Nanobody mutations against a DUF3052 domain-containing protein

The target was a DUF3052 domain-containing protein from Aeromicrobium.

Target sequence: MSTDVTNAEKLRISDGFVVWVIGTTVEETSLLDPMPEGAEMIETRDEEEPEPVDAAILFADERTQLADSFDEVLPQLGSIPVVWVAFPVHDDQIGEDAIQELVADYGWYAVESILLDDSFAALRIEQE

Starting nanobody, numbered sequentially along the chain: AVQLQASGGGFVQPGGSLRLSCAASGFTSDDIIFGWFRQAPGKEREFVSAITWLLGGTYYADSVKGRFTISRDNSKNTVYLQMNSLRAEDTATYYCAANEGYELYKPEGYDYWGQGTQVTVSS

The two are predicted to dock like this:
Amino acid sequence: MSTDVTNAEKLRISDGFVVWVIGTTVEETSLLDPMPEGAEMIETRDEEEPEPVDAAILFADERTQLADSFDEVLPQLGSIPVVWVAFPVHDDQIGEDAIQELVADYGWYAVESILLDDSFAALRIEQE
Amino acid sequence: AVQLQASGGGFVQPGGSLRLSCAASGFTSDDIIFGWFRQAPGKEREFVSAITWLLGGTYYADSVKGRFTISRDNSKNTVYLQMNSLRAEDTATYYCAANEGYELYKPEGYDYWGQGTQVTVSS
């Protein structure tokens, strides 16, 4: 099969999507390039009057960072249709098992696992 | 095309153990997921466990957590299911399956299926 699918497409990002990115560096946000037409990333969301978003991506390179991010954003995640945790693939600080254990404590679970490129993978998570 | 051969089923008493093996060939992508499913007579096929090939992440149905362990041996292209503390309700035909997409749980998302191996747990 062709492998010309972009990372954004693998993450279910479509034209015009607003994508909330959490816990990122400049280098990590380039993983989403090229974005579909009209799609945009936001890094900050108002807790009291949150903008509607179509997807959230939590970037995590270690367990404590993921836990801190999840604690902060958890009240907002339940209304977001597509939620991912993105993580580096060649790093012993975080992996699929650790992410599963962490999100399970909050009542969330992994439903899909994908490779984005040689450096990153992502788990799609849903609330129980 | 991916081909899967499941083996290791048998008869065992409650509380016993079995180890299933799934020999795989024909895959070239590291972005492949292997799963174990089971089907008892008159029931629909249900998810048991899955493992991601490259990263080795493991996923389990609630009904088997703590009793079953999925693992892989990349050098032998083989996936295993160690089944401990077996119960009568674990009696089923067990199937190894794979997909080159991203599906962890739903049988509809698995593209390749092995022949079943029977596991029977009875006193």

All structures and outcomes here were predicted by computation, and no affinity was measured.

Round 1 tried G57Y in CDR2, and computed binding went down sharply. In the starting design, the backbone of G57 made a hydrogen bond to target E96. With tyrosine there, the model could not place the nanobody reliably. A backbone lying this close to the target probably left little room for a ring, though the loop may also have needed glycine's flexibility. The starting design remained the incumbent.

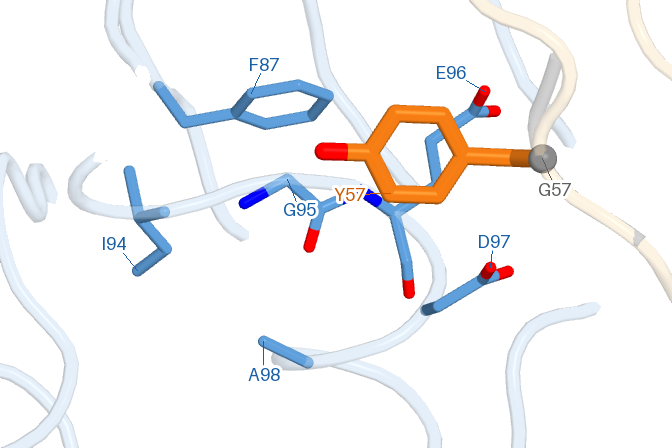
G57Y laid onto the earlier pose near target F87, E96 and D97, with the old residue in gray, the new side chain in orange and target residues in blue. Here and below, any dashes link polar atoms that lie close in one sampled model; the text goes by what most predictions agree on, which may be fewer bonds.

Round 2 tested G57H, which was expected to be a much weaker binder than the incumbent. No dependable complex emerged to show whether the backbone bond to target E96 survived. Histidine is smaller and more polar than tyrosine, but apparently it suited this position no better, and the glycine stayed.

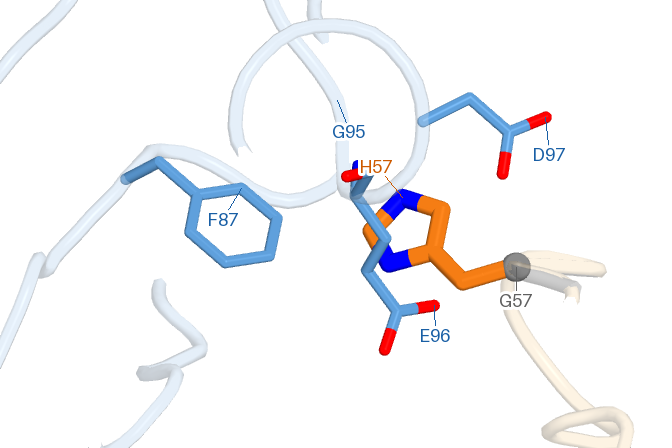
G57H overlaid on the earlier pose beside target F87, G95, E96 and D97.

In round 3, Y102L in CDR3 decreased predicted affinity by a wide margin. Y102 had rested against target E112 and I114 while pairing, backbone to backbone, with S113 in the same target strand. The leucine variant had no convincing binding mode and was dropped. Leucine could in principle make the same backbone bond, which suggested that the tyrosine side chain helped hold the loop against the strand.

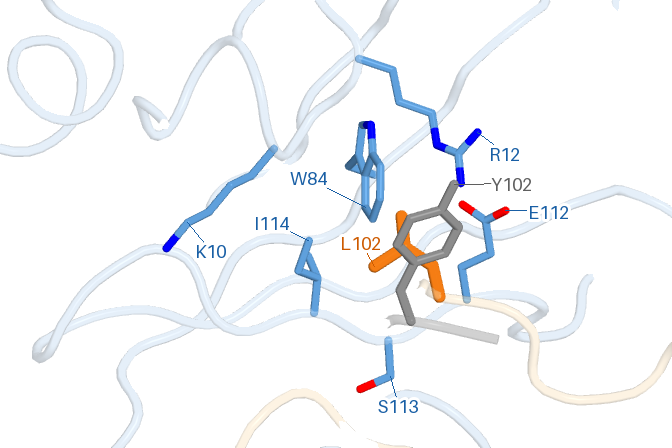
Y102L with target K10, R12, W84, E112, S113 and I114.

Round 4 introduced Y59V in CDR2 and left the nanobody far less likely to bind, by the model. The tyrosine had hydrogen-bonded to target E96 and lain against both E96 and Q100 on a target helix. Valine is short and has no polar group, so it probably could do neither job. Its placement was uncertain, and the incumbent stood.

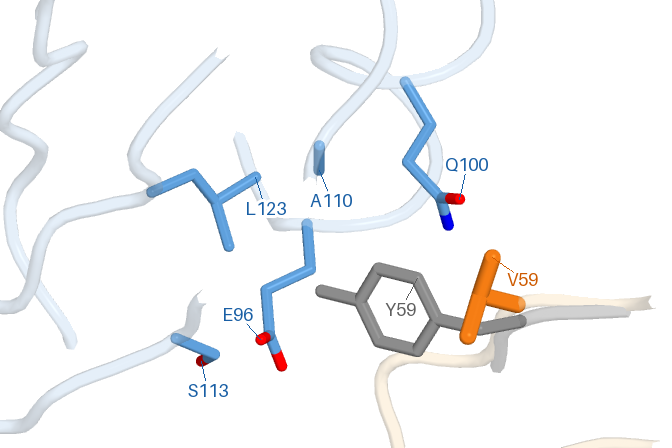
Y59V superimposed on the earlier pose, with target E96, Q100, A110 and S113.

With T52Y, also in CDR2, computed binding fell steeply in round 5. T52 had touched target E96 and formed a hydrogen bond with it, whereas the variant could not be positioned with confidence. Tyrosine also carries a hydroxyl, but at the end of a much longer, bulkier side chain that likely did not fit the same space. The threonine was retained.

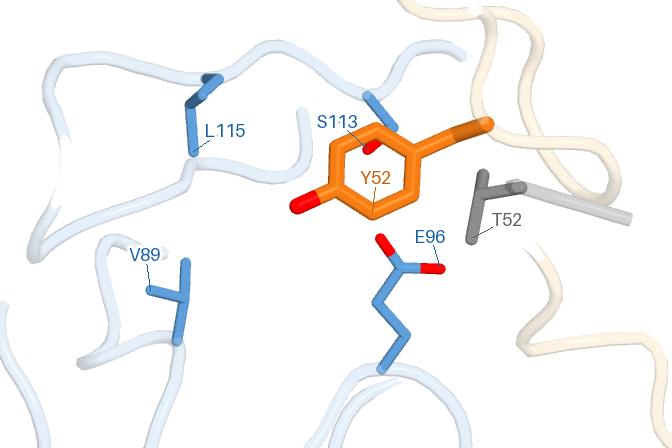
T52Y among target V89, E96, S113 and L115.

Round 6 made the CDR2 mutation T58S, and predicted affinity was essentially unchanged. Both threonine and serine used their backbone to hydrogen-bond with target D97 and Q100. The methyl group that distinguishes them therefore seemed to contribute little, and the mutation was not carried forward.

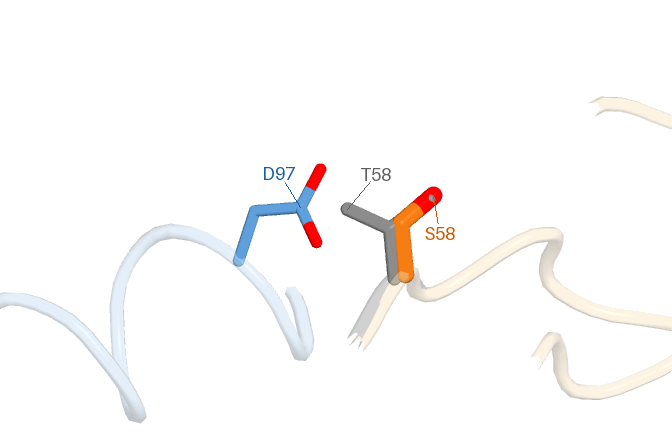
T58S next to target D97.

Y102K, in round 7, was expected to give a far weaker binder. The incumbent's packing against target E112 and I114 and its backbone pairing with S113 gave way to an unreliable model of the complex. A lysine might have paired with the acidic E112, but any such attraction apparently could not make up for the missing ring. The incumbent was kept.

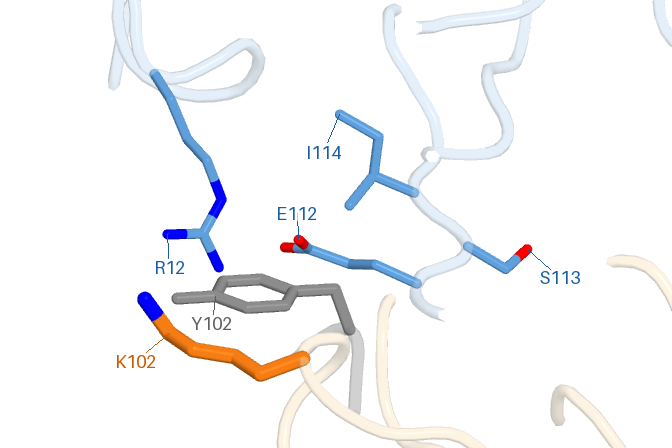
Y102K with target R12, E112, S113 and I114.

Round 8 brought D31N in CDR1, and computed binding went up. The aspartate had simply leaned on target L115; the asparagine kept that contact and added a hydrogen bond to the L115 backbone. An amide can donate a hydrogen bond where a charged carboxylate cannot, and shedding a negative charge may also have helped against this acidic target. Elsewhere, binder Y102 gained contact with target K10 and W84 and a hydrogen bond to the K10 backbone. The D31N design became the incumbent.

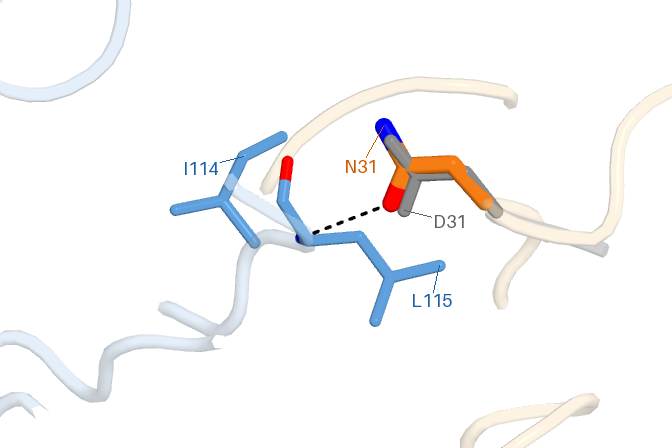
D31N beside target I114 and L115.

Round 9 added T58H, and predicted affinity increased. The backbone bonds from position 58 to target D97 and Q100 persisted, and the histidine side chain made its own hydrogen bond to D97. It plausibly reached an acid that the shorter threonine and serine had not engaged in this way. The neighbouring binder residue Y59 also regained the packing against target E96 seen in the starting design. D31N+T58H took over as the incumbent.

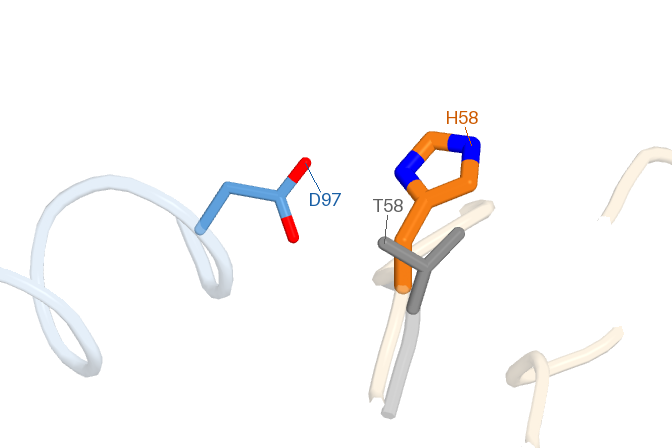
T58H next to target D97.

In round 10, Y105M in CDR3 left the design about as likely to bind, by the model. Y105 had hydrogen-bonded to the backbone of target A110 and touched V111, while methionine settled against target Y109 instead. Binder N31 lost its bond to the target's L115 backbone, and binder Y102 lost its bond to target K10 and its contact with W84. The contacts did not explain why these losses cost so little. The mutation was not adopted.

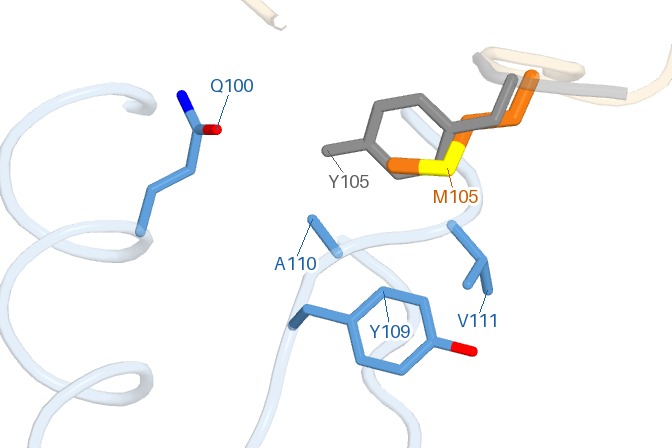
Y105M with target Q100, Y109, A110 and V111.

Round 11 tried L55Y in CDR2, and computed binding dropped a long way. L55 had nestled among target F87, V89, E96 and L115, a largely hydrophobic patch. The model found no trustworthy arrangement for the tyrosine variant, probably because the rigid ring and its hydroxyl were too large for that site. Leucine stayed in the incumbent.

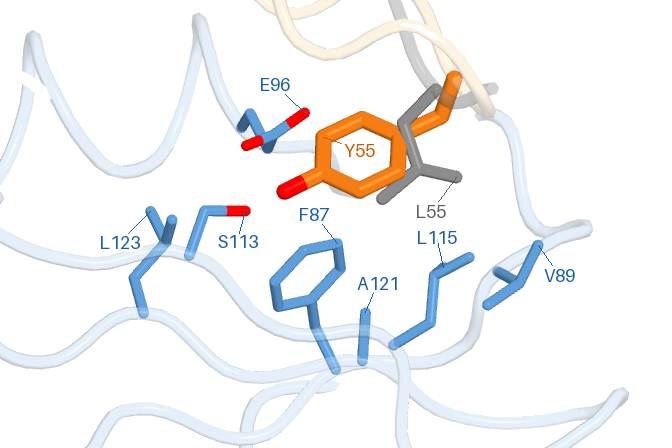
L55Y laid onto the earlier pose among target F87, V89, E96, L115 and A121.

Round 12 repeated G57H, now on D31N+T58H, and predicted affinity decreased greatly. The incumbent still had the backbone bond from G57 to target E96, and the variant again lacked a credible bound position. The gains at binder positions 31 and 58 evidently had not made this site more tolerant, so the mutation was discarded.

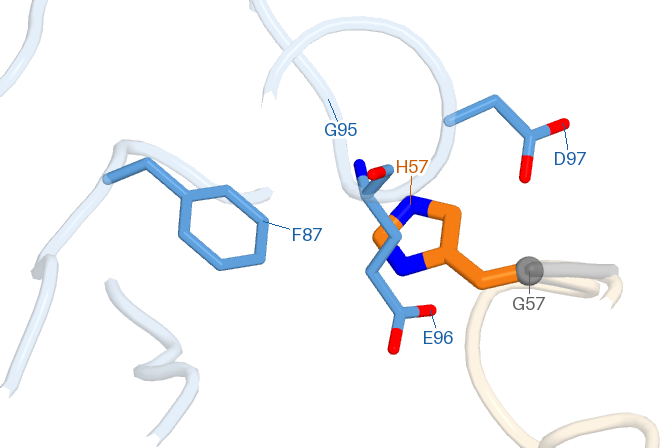
G57H overlaid on the D31N+T58H pose near target F87, G95, E96 and D97.

With L55V in round 13, computed binding held roughly level. Valine kept leucine's contacts with target F87, V89 and E96 but no longer reached L115. Taken with L55Y, this suggested that the patch accepted a smaller aliphatic side chain much more readily than a large aromatic one. The incumbent did not change.

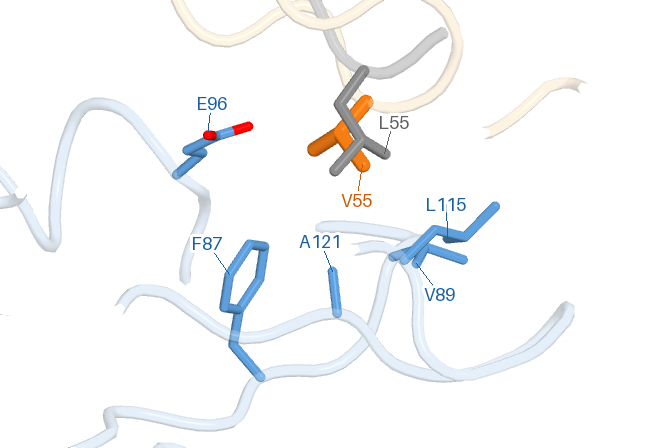
L55V among target F87, V89, E96, L115 and A121.

Round 14 tested L54V in CDR2, and the result was expected to be a stronger binder. L54 had lain against target L115, whereas valine made no consistent contact with the target. Next door, binder L55 exchanged its contact with target L115 for one with A121. The smaller residue may have let L55 seat more comfortably in its patch, although the contacts alone did not establish the cause. D31N+T58H+L54V became the incumbent.

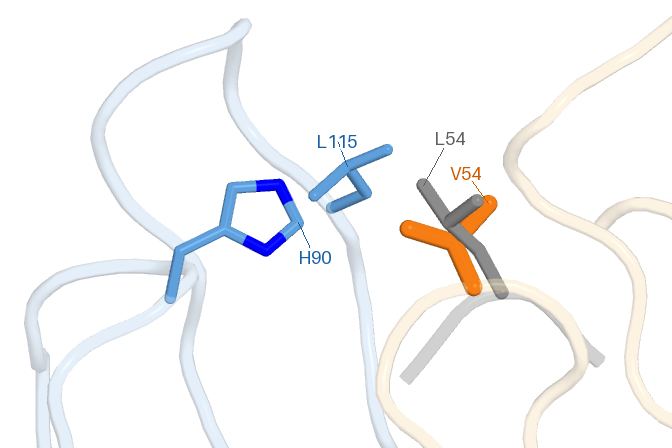
L54V with target H90 and L115.

Round 15 applied Y102K to this incumbent and made it much less likely to bind, by the model. By then Y102 touched target K10, R12, W84, E112 and I114, and was hydrogen-bonded to the backbones of K10 and S113. Lysine only grazed E112. The close approach between binder E103 and target E112, both negative, also disappeared, but any relief was outweighed. As in the earlier rounds at this position, the broad ring and hydroxyl seemed hard to replace, and tyrosine was kept.

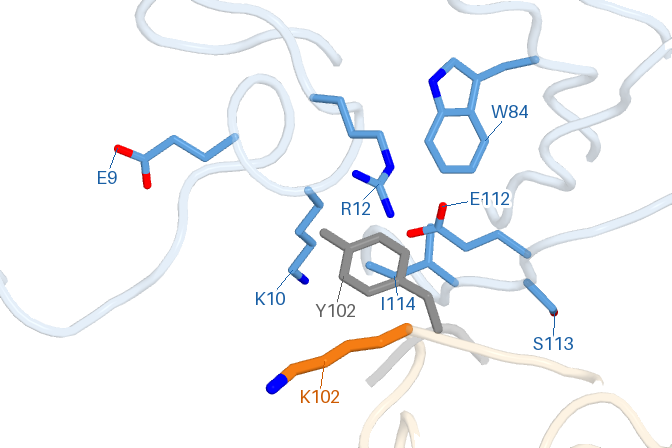
Y102K surrounded by target K10, R12, W84, E112, S113 and I114.

In round 16, Y59L caused a large decrease in predicted affinity. It removed the tyrosine that bonded to target E96 and lay along E96 and Q100, and the modelled complex became unreliable. Leucine offers more bulk than the valine tried earlier, so the need was probably for the ring, the hydroxyl or both. The mutation was rejected.

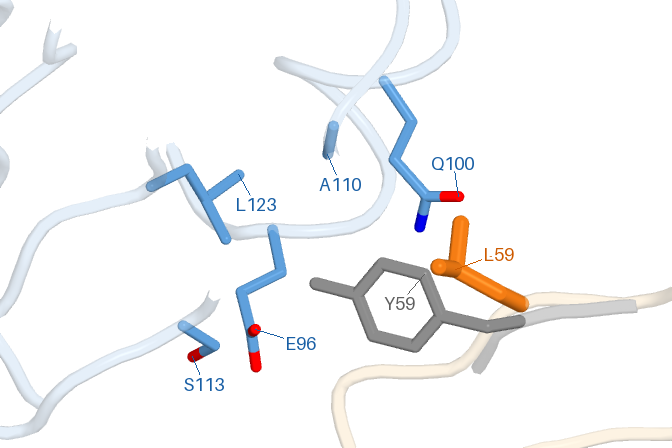
Y59L superimposed on the earlier pose, with target E96, Q100, A110 and S113.

The best design overall was D31N+L54V+T58H. It was expected to be a far stronger binder than the starting nanobody, and its interface was predicted with confidence.

Final sequence: AVQLQASGGGFVQPGGSLRLSCAASGFTSDNIIFGWFRQAPGKEREFVSAITWVLGGHYYADSVKGRFTISRDNSKNTVYLQMNSLRAEDTATYYCAANEGYELYKPEGYDYWGQGTQVTVSS

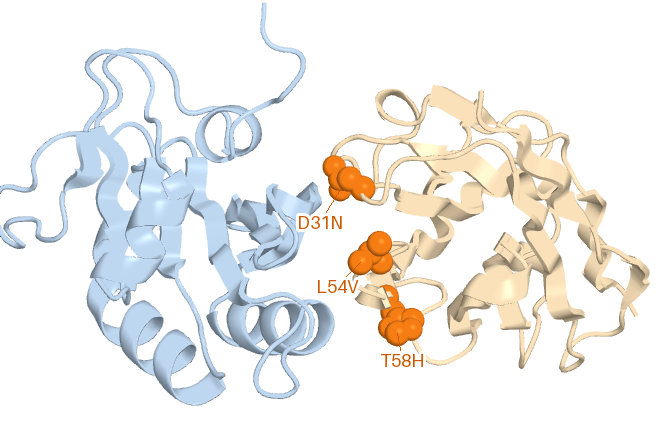
The whole final complex, with the target in pale blue, the binder in pale orange and the side chains of D31N+L54V+T58H as orange spheres.

The predictions favored a binder that held the target's E96, D97 and Q100 helix with CDR2 and its A110 to L115 strand with CDR3 and CDR1. At the helix, they favored a small hydroxyl side chain at binder position 52, glycine at 57 and tyrosine at 59, all hydrogen-bonded to target E96, along with histidine at 58 to reach target D97. Binder position 55 called for an aliphatic residue, leucine or valine, against target F87 and V89, and valine was preferred to leucine at binder position 54.

Along the strand, they favored tyrosine at binder position 102, which combined broad packing with backbone pairing to target S113, and a neutral hydrogen-bond donor at binder position 31, facing the backbone of target L115. Binder L104 lay along the same strand and binder E103 sat near the like-charged target E112, but neither was varied, while position 105 tolerated methionine. The binder changes to avoid, by these predictions, were bulky rings at 52, 55 or 57, aliphatic replacements for Y59, and leucine or lysine in place of Y102.